# Engineering a nanobody against an Alteromonas YqcC family protein

The target was a YqcC family protein from Alteromonas: MDQAMQLLNTLEQQLRHAGLWSQHAPVQGVDSHVPFAADIMPFQQWLQFVLLPRLRELCEQDKPLPSMAVAPAAEMYLPDETAIIDTLTQLDRLAAGTEHD

The starting binder was a nanobody (VHH): QVQLVETGGGLVQPGGSLRLSCTASGFTFSDKWMTWYRQAPGKQRELVAVITSSGGSTNYTDSVRGRFTISRDNTKNMVYLQMNSLKPEDTAVYYCNVDFGGSWGQGTQVTVSS

The two are predicted to dock like this:
Amino acid sequence: MDQAMQLLNTLEQQLRHAGLWSQHAPVQGVDSHVPFAADIMPFQQWLQFVLLPRLRELCEQDKPLPSMAVAPAAEMYLPDETAIIDTLTQLDRLAAGTEHD
Amino acid sequence: QVQLVETGGGLVQPGGSLRLSCTASGFTFSDKWMTWYRQAPGKQRELVAVITSSGGSTNYTDSVRGRFTISRDNTKNMVYLQMNSLKPEDTAVYYCNVDFGGSWGQGTQVTVSS
């Protein structure tokens, strides 16, 4: 759990450093007549507004992380962000409980 | 409780087309990102296509860009992969997936052979 929370905090810092952290209201903000605009949410905003809050909640509740494969998506959407990809790779491994067969 | 059932695979000649379907249940479909992955014999499973929750944004791995189209119907809890201009290297078992998670169905075999 402490390792998971450390990785989540690192991911936020990396998103901020890369200029990928939104400072506007969620869902491209603030268009009051548009429902949630998930269809125009770029991948980094999905990380910021969907993934991070969900995983932080689980960590705070001492619940296991869900199995996930987010790092391949980061390679697709953010191919030049090697630090972000590495952090997501570590999160994927931690969530999977790394097999030692 | 997540269930993903892929259909629509088959044998097709190079240059042909197939449309894959995925029926999803056990979760709130309309607020989840949906994806297609594929796994060829002896290879690791790879991400192929992504569609956002409402279907307004898509992305693809470079090898299928321009040939494959992912779409979804949130009223039917369905996601689709239209596959055009198929090549032998597209031969694989295709899997749909939710929110990049680890829940997998049986997949559907696509074989592209002359």

The site comprised two mostly helical stretches of the target. One presented Pro35, Phe36, Ala38, Asp39, Phe43 and Trp46, with Met41 in a loop. The other ran from loop residues Ser67, Met68 and Ala69 into helical Val70, Pro72, Ala73, Met76 and Tyr77.

All structures and binding outcomes described here were computed rather than measured. Numbering is sequential along each chain, not by an antibody scheme. Each round mutated the best binder so far, called the incumbent.

## Round 1

Gly101 to Arg changed CDR3, the third binding loop, of a starting design that could not be placed reliably on the target. The substitution enhanced predicted affinity, and the variant became the incumbent. Arg101 only grazed target Ser67, Met68 and Ala69, so the benefit may have come from replacing a flexible glycine and steadying the loop.

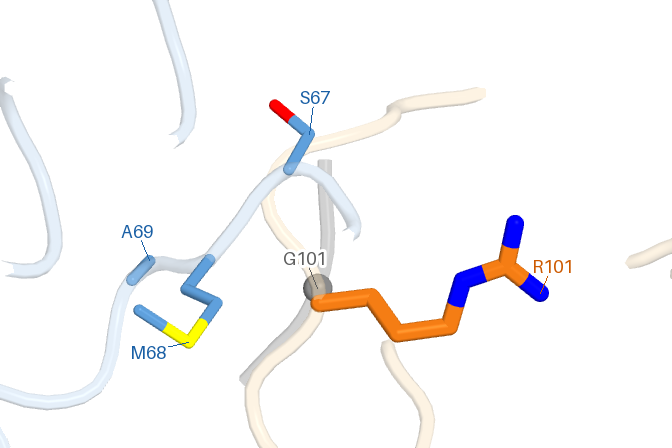
Gly101 to Arg beside target Ser67, Met68 and Ala69, with the old residue gray, the new one orange and the target's residues blue. Dashes in these pictures mark polar contacts in a single prediction; the text goes by what most predictions agree on, which may be fewer bonds.

## Round 2

Phe100 to Leu replaced a CDR3 residue that nestled against target Phe43, Trp46, Val70 and Ala73 and shared a main-chain hydrogen bond with target Ala69. The modelled interface was likely worse than that of the incumbent, which was retained. No dependable binding geometry emerged, perhaps because leucine, although hydrophobic, lacked the broad, flat face that suited this aromatic patch.

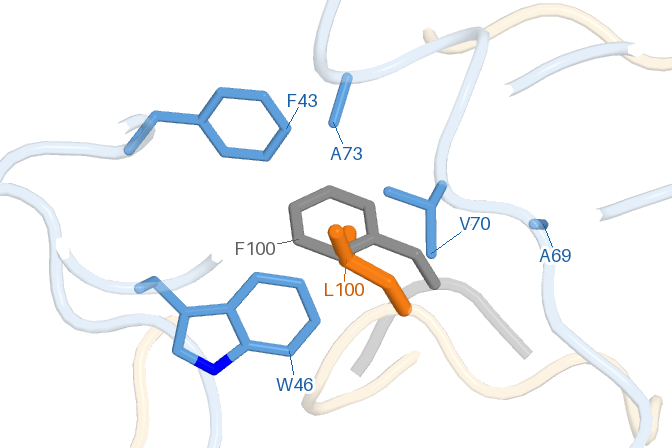
Phe100 to Leu among target Phe43, Trp46, Ala69, Val70 and Ala73.

## Round 3

Gly102 to Trp enlarged a CDR3 residue whose backbone hydrogen-bonded to target Ser67. When it was introduced, predicted binding declined, and the mutation was discarded. The variant could not be positioned with confidence. The bulky indole probably prevented the close approach of the two backbones.

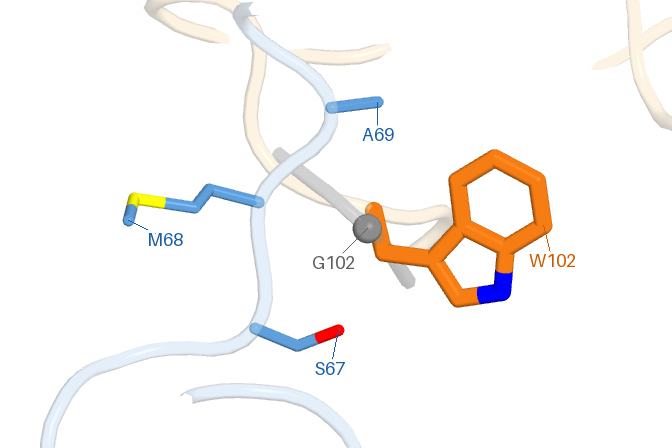
Gly102 to Trp near target Ser67, Met68 and Ala69.

## Round 4

Thr52 to Val exchanged a hydroxyl for a methyl group at a CDR2 position with no consistent target contact. Following the mutation, the complex showed essentially unchanged predicted binding, and Thr52 stayed. Valine made no lasting contact either, which may explain why a residue of similar shape served equally well at this stage.

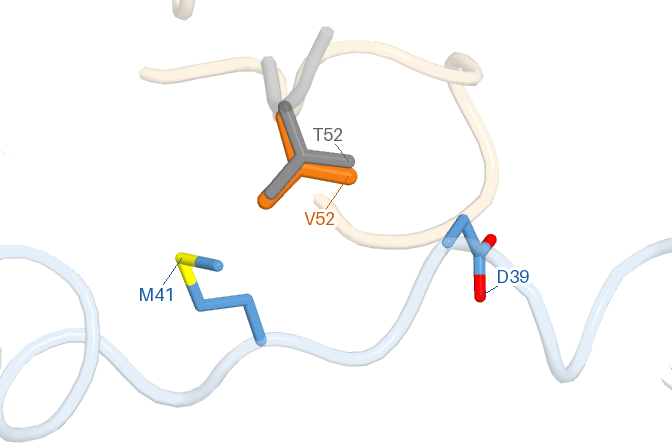
Thr52 to Val near target Asp39 and Met41.

## Round 5

Ser54 to Phe removed a CDR2 side chain that lay against target Asp39 and hydrogen-bonded to it. The substitution greatly enhanced predicted affinity and was carried forward.

Phe54 itself had no persistent target contact. Elsewhere, binder framework residue Tyr37 came to rest on target Pro72, while binder Trp33 lost touch with target Met41. The nanobody may have settled differently, but these contacts did not readily explain so large a gain.

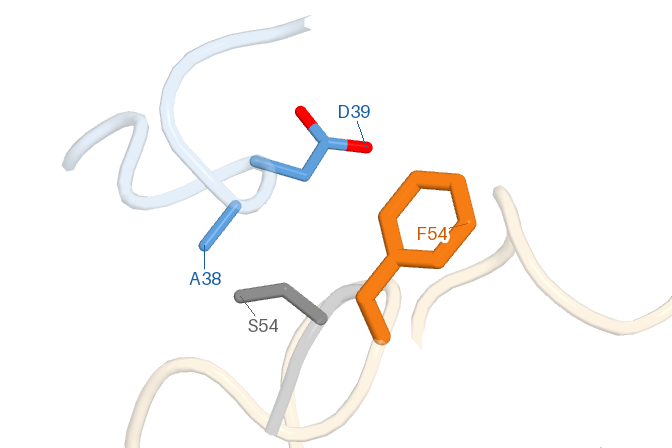
Ser54 to Phe beside target Ala38 and Asp39.

## Round 6

This round combined Lys32 to Tyr in CDR1, Ser53 to Asn and Asn59 to Ser in CDR2, and Asp99 to Gly in CDR3. Lys32 and Ser53 had no regular partners, Asn59 leaned on target Met76 and Tyr77, and Asp99 on target Trp46. The modelled interface was likely better than the incumbent's, and all four mutations were adopted.

The Asn53 backbone hydrogen-bonded to target Asp39, and Ser59 both touched and hydrogen-bonded to target Tyr77. Tyr32 and Gly99 made no stable contact. Binder Trp33 and Thr52 gained hydrogen bonds to the backbone of target Ala38 and Asp39, respectively, and Trp33 traded its packing against target Pro42, Phe43 and Tyr77 for Met41. The added hydrogen bonds plausibly helped, although no single mutation could be credited.

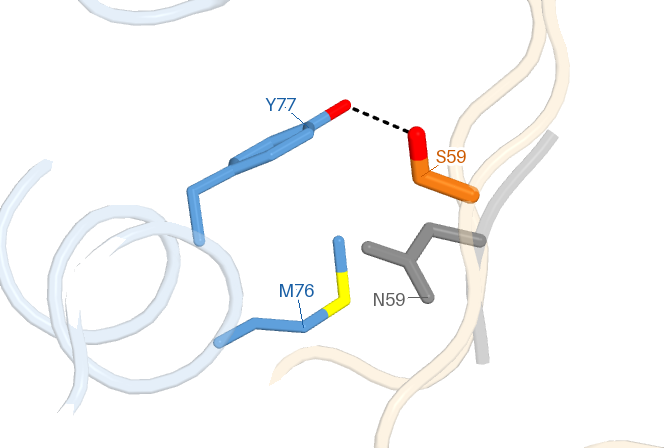
Asn59 to Ser beside target Met76 and Tyr77.

## Round 7

Asn53 to His, Phe54 to Leu and Ser57 to Asp in CDR2 accompanied Phe100 to Tyr. In the incumbent, the Asn53 and Phe54 backbones bonded to target Asp39, Phe54 now lay against target Pro35 and Asp39, and Ser57 brushed that aspartate. Phe100 occupied its hydrophobic patch. When the mutations were introduced, predicted binding declined sharply, and the incumbent stood.

The nanobody shifted. His53 only skimmed target Phe36, Leu54 and Asp57 had no steady partners, and Tyr100 lost target Val70. Charge repulsion near target Asp39 or a hydroxyl in the nonpolar patch could each have contributed.

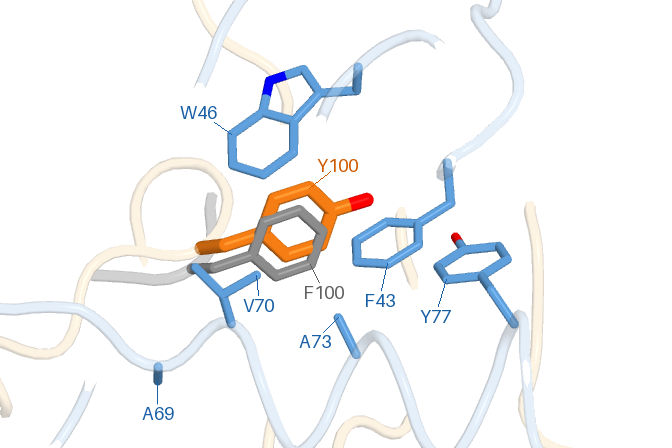
Phe100 to Tyr among target Phe43, Trp46, Val70 and Ala73.

## Round 8

Asn53 to Pro was joined by three reversions: Phe54 to Ser, Ser59 to Asn and Arg101 to Gly. Asn53 and Phe54 had engaged target Asp39, Ser59 had bonded to target Tyr77, and Arg101 had skirted the target's Ser67 loop. Following these mutations, the complex showed severely impaired predicted binding, and none was kept.

Pro53 met target Ala38 and Asn59 met target Met76 and Tyr77, but binder positions 53 to 55 lost their backbone bonds to target Asp39. Proline has no amide hydrogen to donate and may have disrupted this turn, although its effect was not isolated.

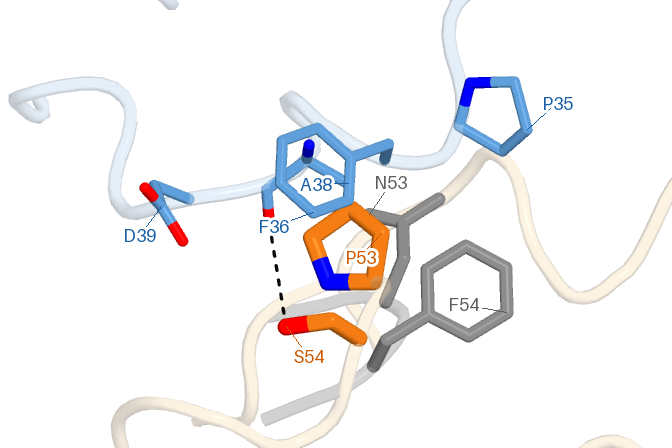
Phe54 to Ser and Asn53 to Pro near target Pro35, Phe36, Ala38 and Asp39.

## Round 9

Asn53 to Val, Gly55 to Ala, Ser59 to Arg and Gly102 to Ala altered residues that hydrogen-bonded to target Asp39 (the first two), Tyr77 and Ser67. The substitutions greatly reduced predicted affinity and were dropped.

Arg59 bonded to the backbone of target Met76, and Ala102 kept a main-chain bond with target Ser67. However, Val53 and Ala55 disengaged, and binder Gly56 lost its bond to target Asp39, suggesting that a distorted CDR2 turn was part of the cost.

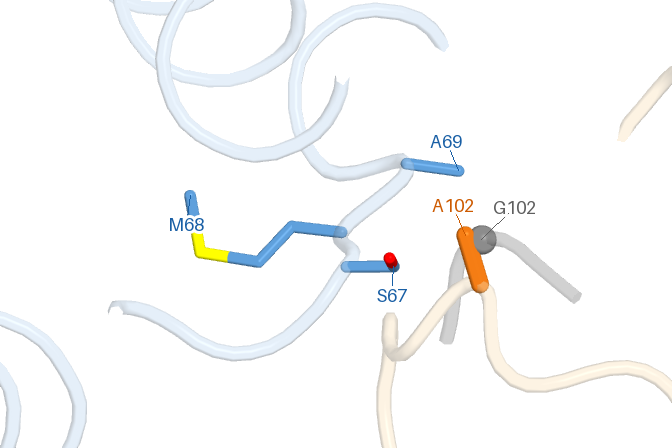
Gly102 to Ala beside target Ser67, Met68 and Ala69.

## Round 10

Phe100 to Asn put a small amide in place of the ring contacting target Phe43, Trp46, Val70 and Ala73. The modelled interface was likely far worse than that of the incumbent, which remained. No convincing complex formed in the model, presumably because asparagine was too short and too polar for this patch.

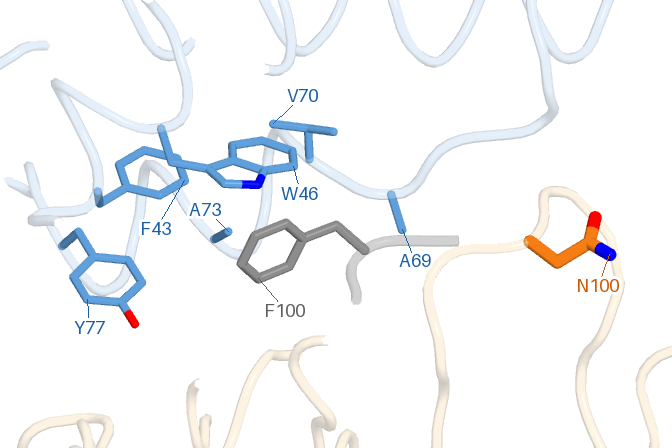
Phe100 to Asn, drawn in the incumbent's pose, with target Phe43, Trp46, Val70 and Ala73.

## Round 11

Gly55 to Phe added a ring where the CDR2 backbone bonded to target Asp39. When it was introduced, predicted binding fell steeply, so glycine was retained. Phe55 kept the bond and pressed against the aspartate, but binder Trp33 lost its contacts with target Ala38, Met41 and Trp46. Accommodating the ring apparently disturbed a neighboring part of the interface.

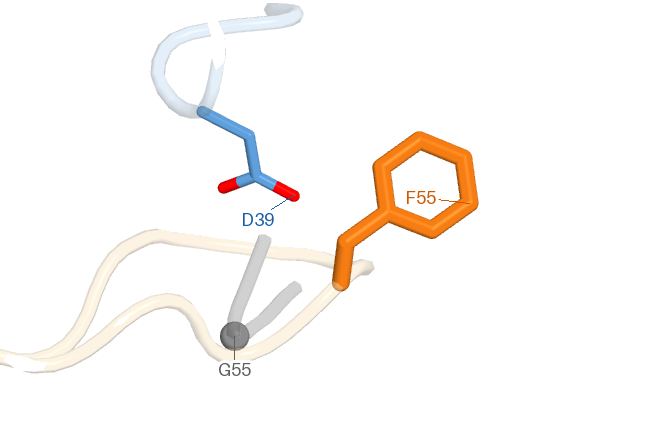
Gly55 to Phe beside target Asp39.

## Round 12

Arg101 to Ser shortened a residue in only glancing contact with target Ser67, Met68 and Ala69. Following the mutation, the complex showed about the same predicted binding, and Arg101 stayed. Serine touched those residues just as lightly, implying that neither the charge nor the length of arginine was needed.

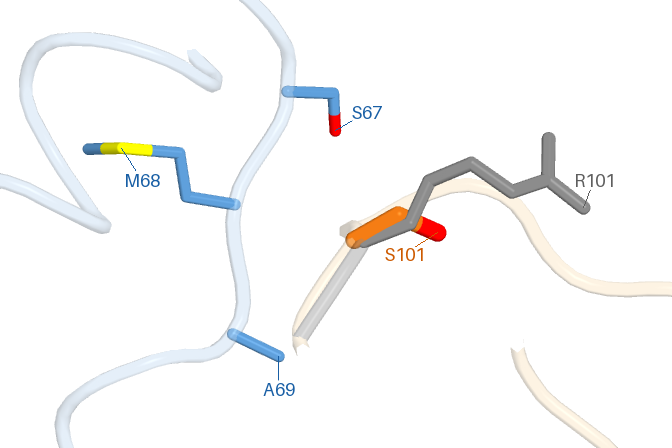
Arg101 to Ser near target Ser67, Met68 and Ala69.

## Round 13

Phe54 to Gly, Ser59 to Asn, Gly99 to Asp and Arg101 to Ser were made together. Phe54 had contacted target Pro35 and Asp39, and Ser59 target Tyr77, while the other two touched little or nothing. The substitutions were roughly neutral for predicted affinity, leaving the incumbent in place.

Gly54 preserved the backbone bond to target Asp39, Asn59 rested on target Met76 and Tyr77, and Asp99 on target Trp46. In this background, the main chain at position 54 seemed to matter more than the ring, although opposing effects could have cancelled.

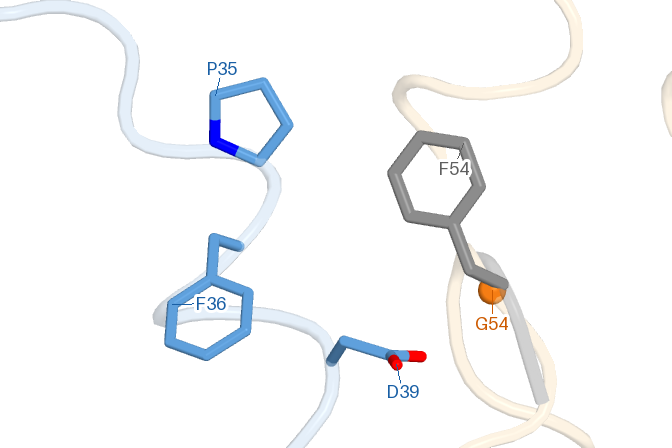
Phe54 to Gly near target Pro35, Phe36 and Asp39.

## Round 14

Ser103 to Asn changed a CDR3 residue that just reached target Ser67. The modelled interface was likely equal to the incumbent's, and the mutation was not adopted. Asn103 remained peripheral, which probably accounted for the tolerance. A new main-chain bond between binder Ser57 and target Asp39 brought no evident benefit.

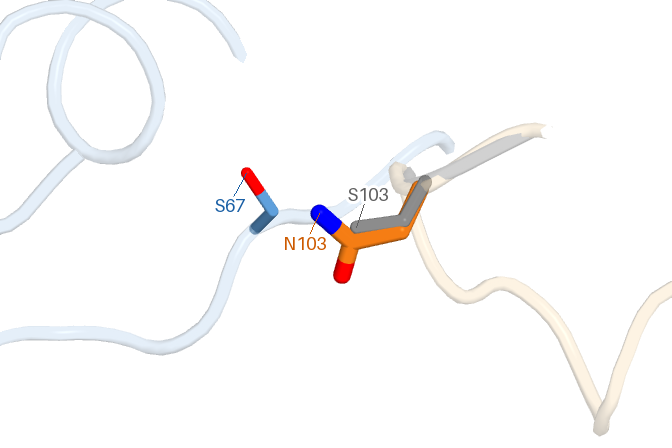
Ser103 to Asn beside target Ser67.

## Round 15

Phe100 to Val substituted a branched side chain for the ring seated against target Phe43, Trp46, Val70 and Ala73. When it was introduced, predicted binding declined markedly, and Phe100 was kept. The variant had no reliable placement. As with leucine, hydrophobicity without the ring's size and shape appeared insufficient.

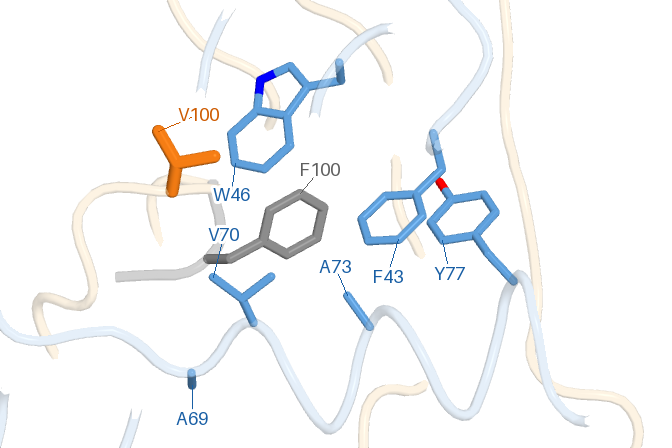
Phe100 to Val, drawn in the incumbent's pose, with target Phe43, Trp46, Val70 and Ala73.

## Round 16

Ser30 to Glu in CDR1 came with Gly55 to Ser, Phe100 to Trp and Gly102 to Asp. Ser30 had no lasting contact, the glycines bonded to target Asp39 and Ser67, respectively, and Phe100 covered the hydrophobic patch. Following these mutations, the complex showed greatly impaired predicted binding, and the set was rejected. Its geometry was too uncertain to assign contacts, but crowding at three closely fitted positions was a plausible cause.

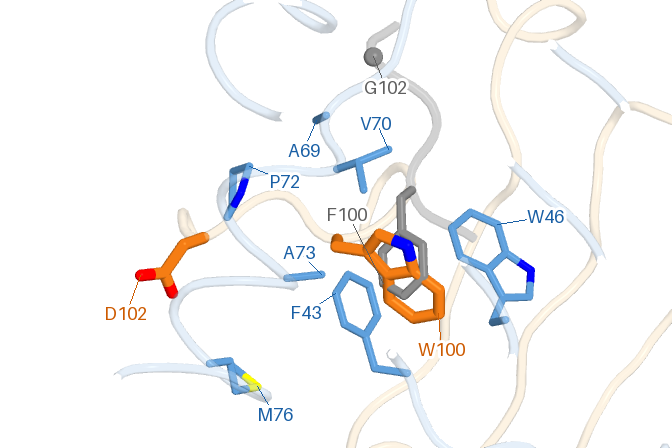
Phe100 to Trp and Gly102 to Asp with target Phe43, Trp46, Ala69, Val70 and Ala73.

## Round 17

This round combined Asn53 to Leu, Ser59 to Asp, Gly102 to Asp and Ser103 to Ala. The first three had hydrogen-bonded to target Asp39, Tyr77 and Ser67, respectively, and Ser103 had grazed the last of these. The substitutions strongly reduced predicted affinity and were discarded. No trustworthy arrangement was found. Two new carboxylates at the interface may have been costly to desolvate, but individual effects could not be separated.

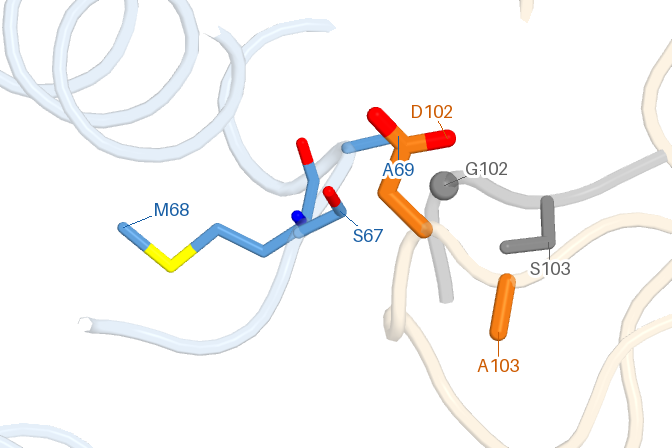
Gly102 to Asp and Ser103 to Ala near target Ser67, Met68 and Ala69.

## Round 18

Ser59 to Pro removed a side chain that touched and hydrogen-bonded to target Tyr77. The modelled interface was likely much worse than the incumbent's, so serine stayed. The variant lacked a well-defined binding mode. Because asparagine had been tolerated here in round 13 without that bond, proline's constraint on the backbone was the likelier cause.

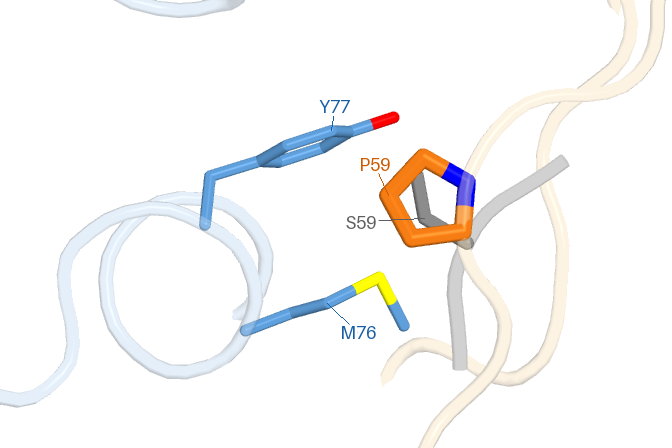
Ser59 to Pro beside target Met76 and Tyr77.

## Round 19

Asn53 to Phe placed a ring on a CDR2 residue whose backbone bonded to target Asp39. When it was introduced, predicted binding dropped sharply, and the incumbent was retained. Phe53 reached target Val34 but gave up the bond, and binder Trp33 lost target Ala38, Met41 and Trp46. The new contact may have drawn the loop out of position.

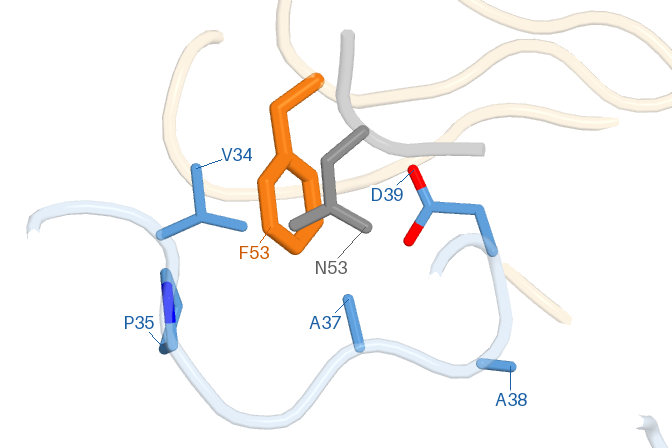
Asn53 to Phe near target Val34, Pro35, Ala37, Ala38 and Asp39.

## The final design and what the target wants

The best design overall was the incumbent from round 6: QVQLVETGGGLVQPGGSLRLSCTASGFTFSDYWMTWYRQAPGKQRELVAVITNFGGSTSYTDSVRGRFTISRDNTKNMVYLQMNSLKPEDTAVYYCNVGFRGSWGQGTQVTVSS

It carried Lys32 to Tyr, Ser53 to Asn, Ser54 to Phe, Asn59 to Ser, Asp99 to Gly and Gly101 to Arg. Its predicted binding was far better than that of the starting design, with moderate confidence in the modelled interface.

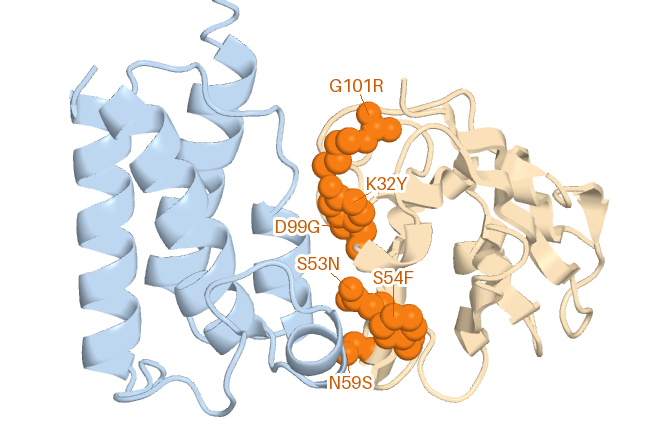
The final complex, with the target pale blue, the binder pale orange and side chains that differ from the start as orange spheres.

In CDR3, the predictions favored phenylalanine at position 100, against target Phe43, Trp46, Val70 and Ala73, and glycine at 102, pairing with the backbone of target Ser67. Position 101 did better with arginine than glycine and accepted serine equally, while 103 took serine or asparagine.

In CDR2, they favored a turn from Thr52 to Gly56 that surrounded target Asp39 with hydrogen bonds, mostly from the backbone. Asparagine at 53 and glycine at 55 suited this turn. Phenylalanine outperformed serine at 54, although glycine was tolerated in one combination. A small, neutral polar residue at 59 suited target Tyr77.

Unmutated binder residues completed the modelled interface: Trp33 against target Ala38, Met41 and Trp46, and Tyr37, Leu47, Val50, Thr61 and Trp104 along the target surface from Ala69 to Tyr77. The predictions argued against smaller or polar residues at binder position 100, bulk at 53, 55 or 102, and proline at 59, and against buying a new local contact at the expense of the CDR2 hydrogen bonds or the packing of Trp33.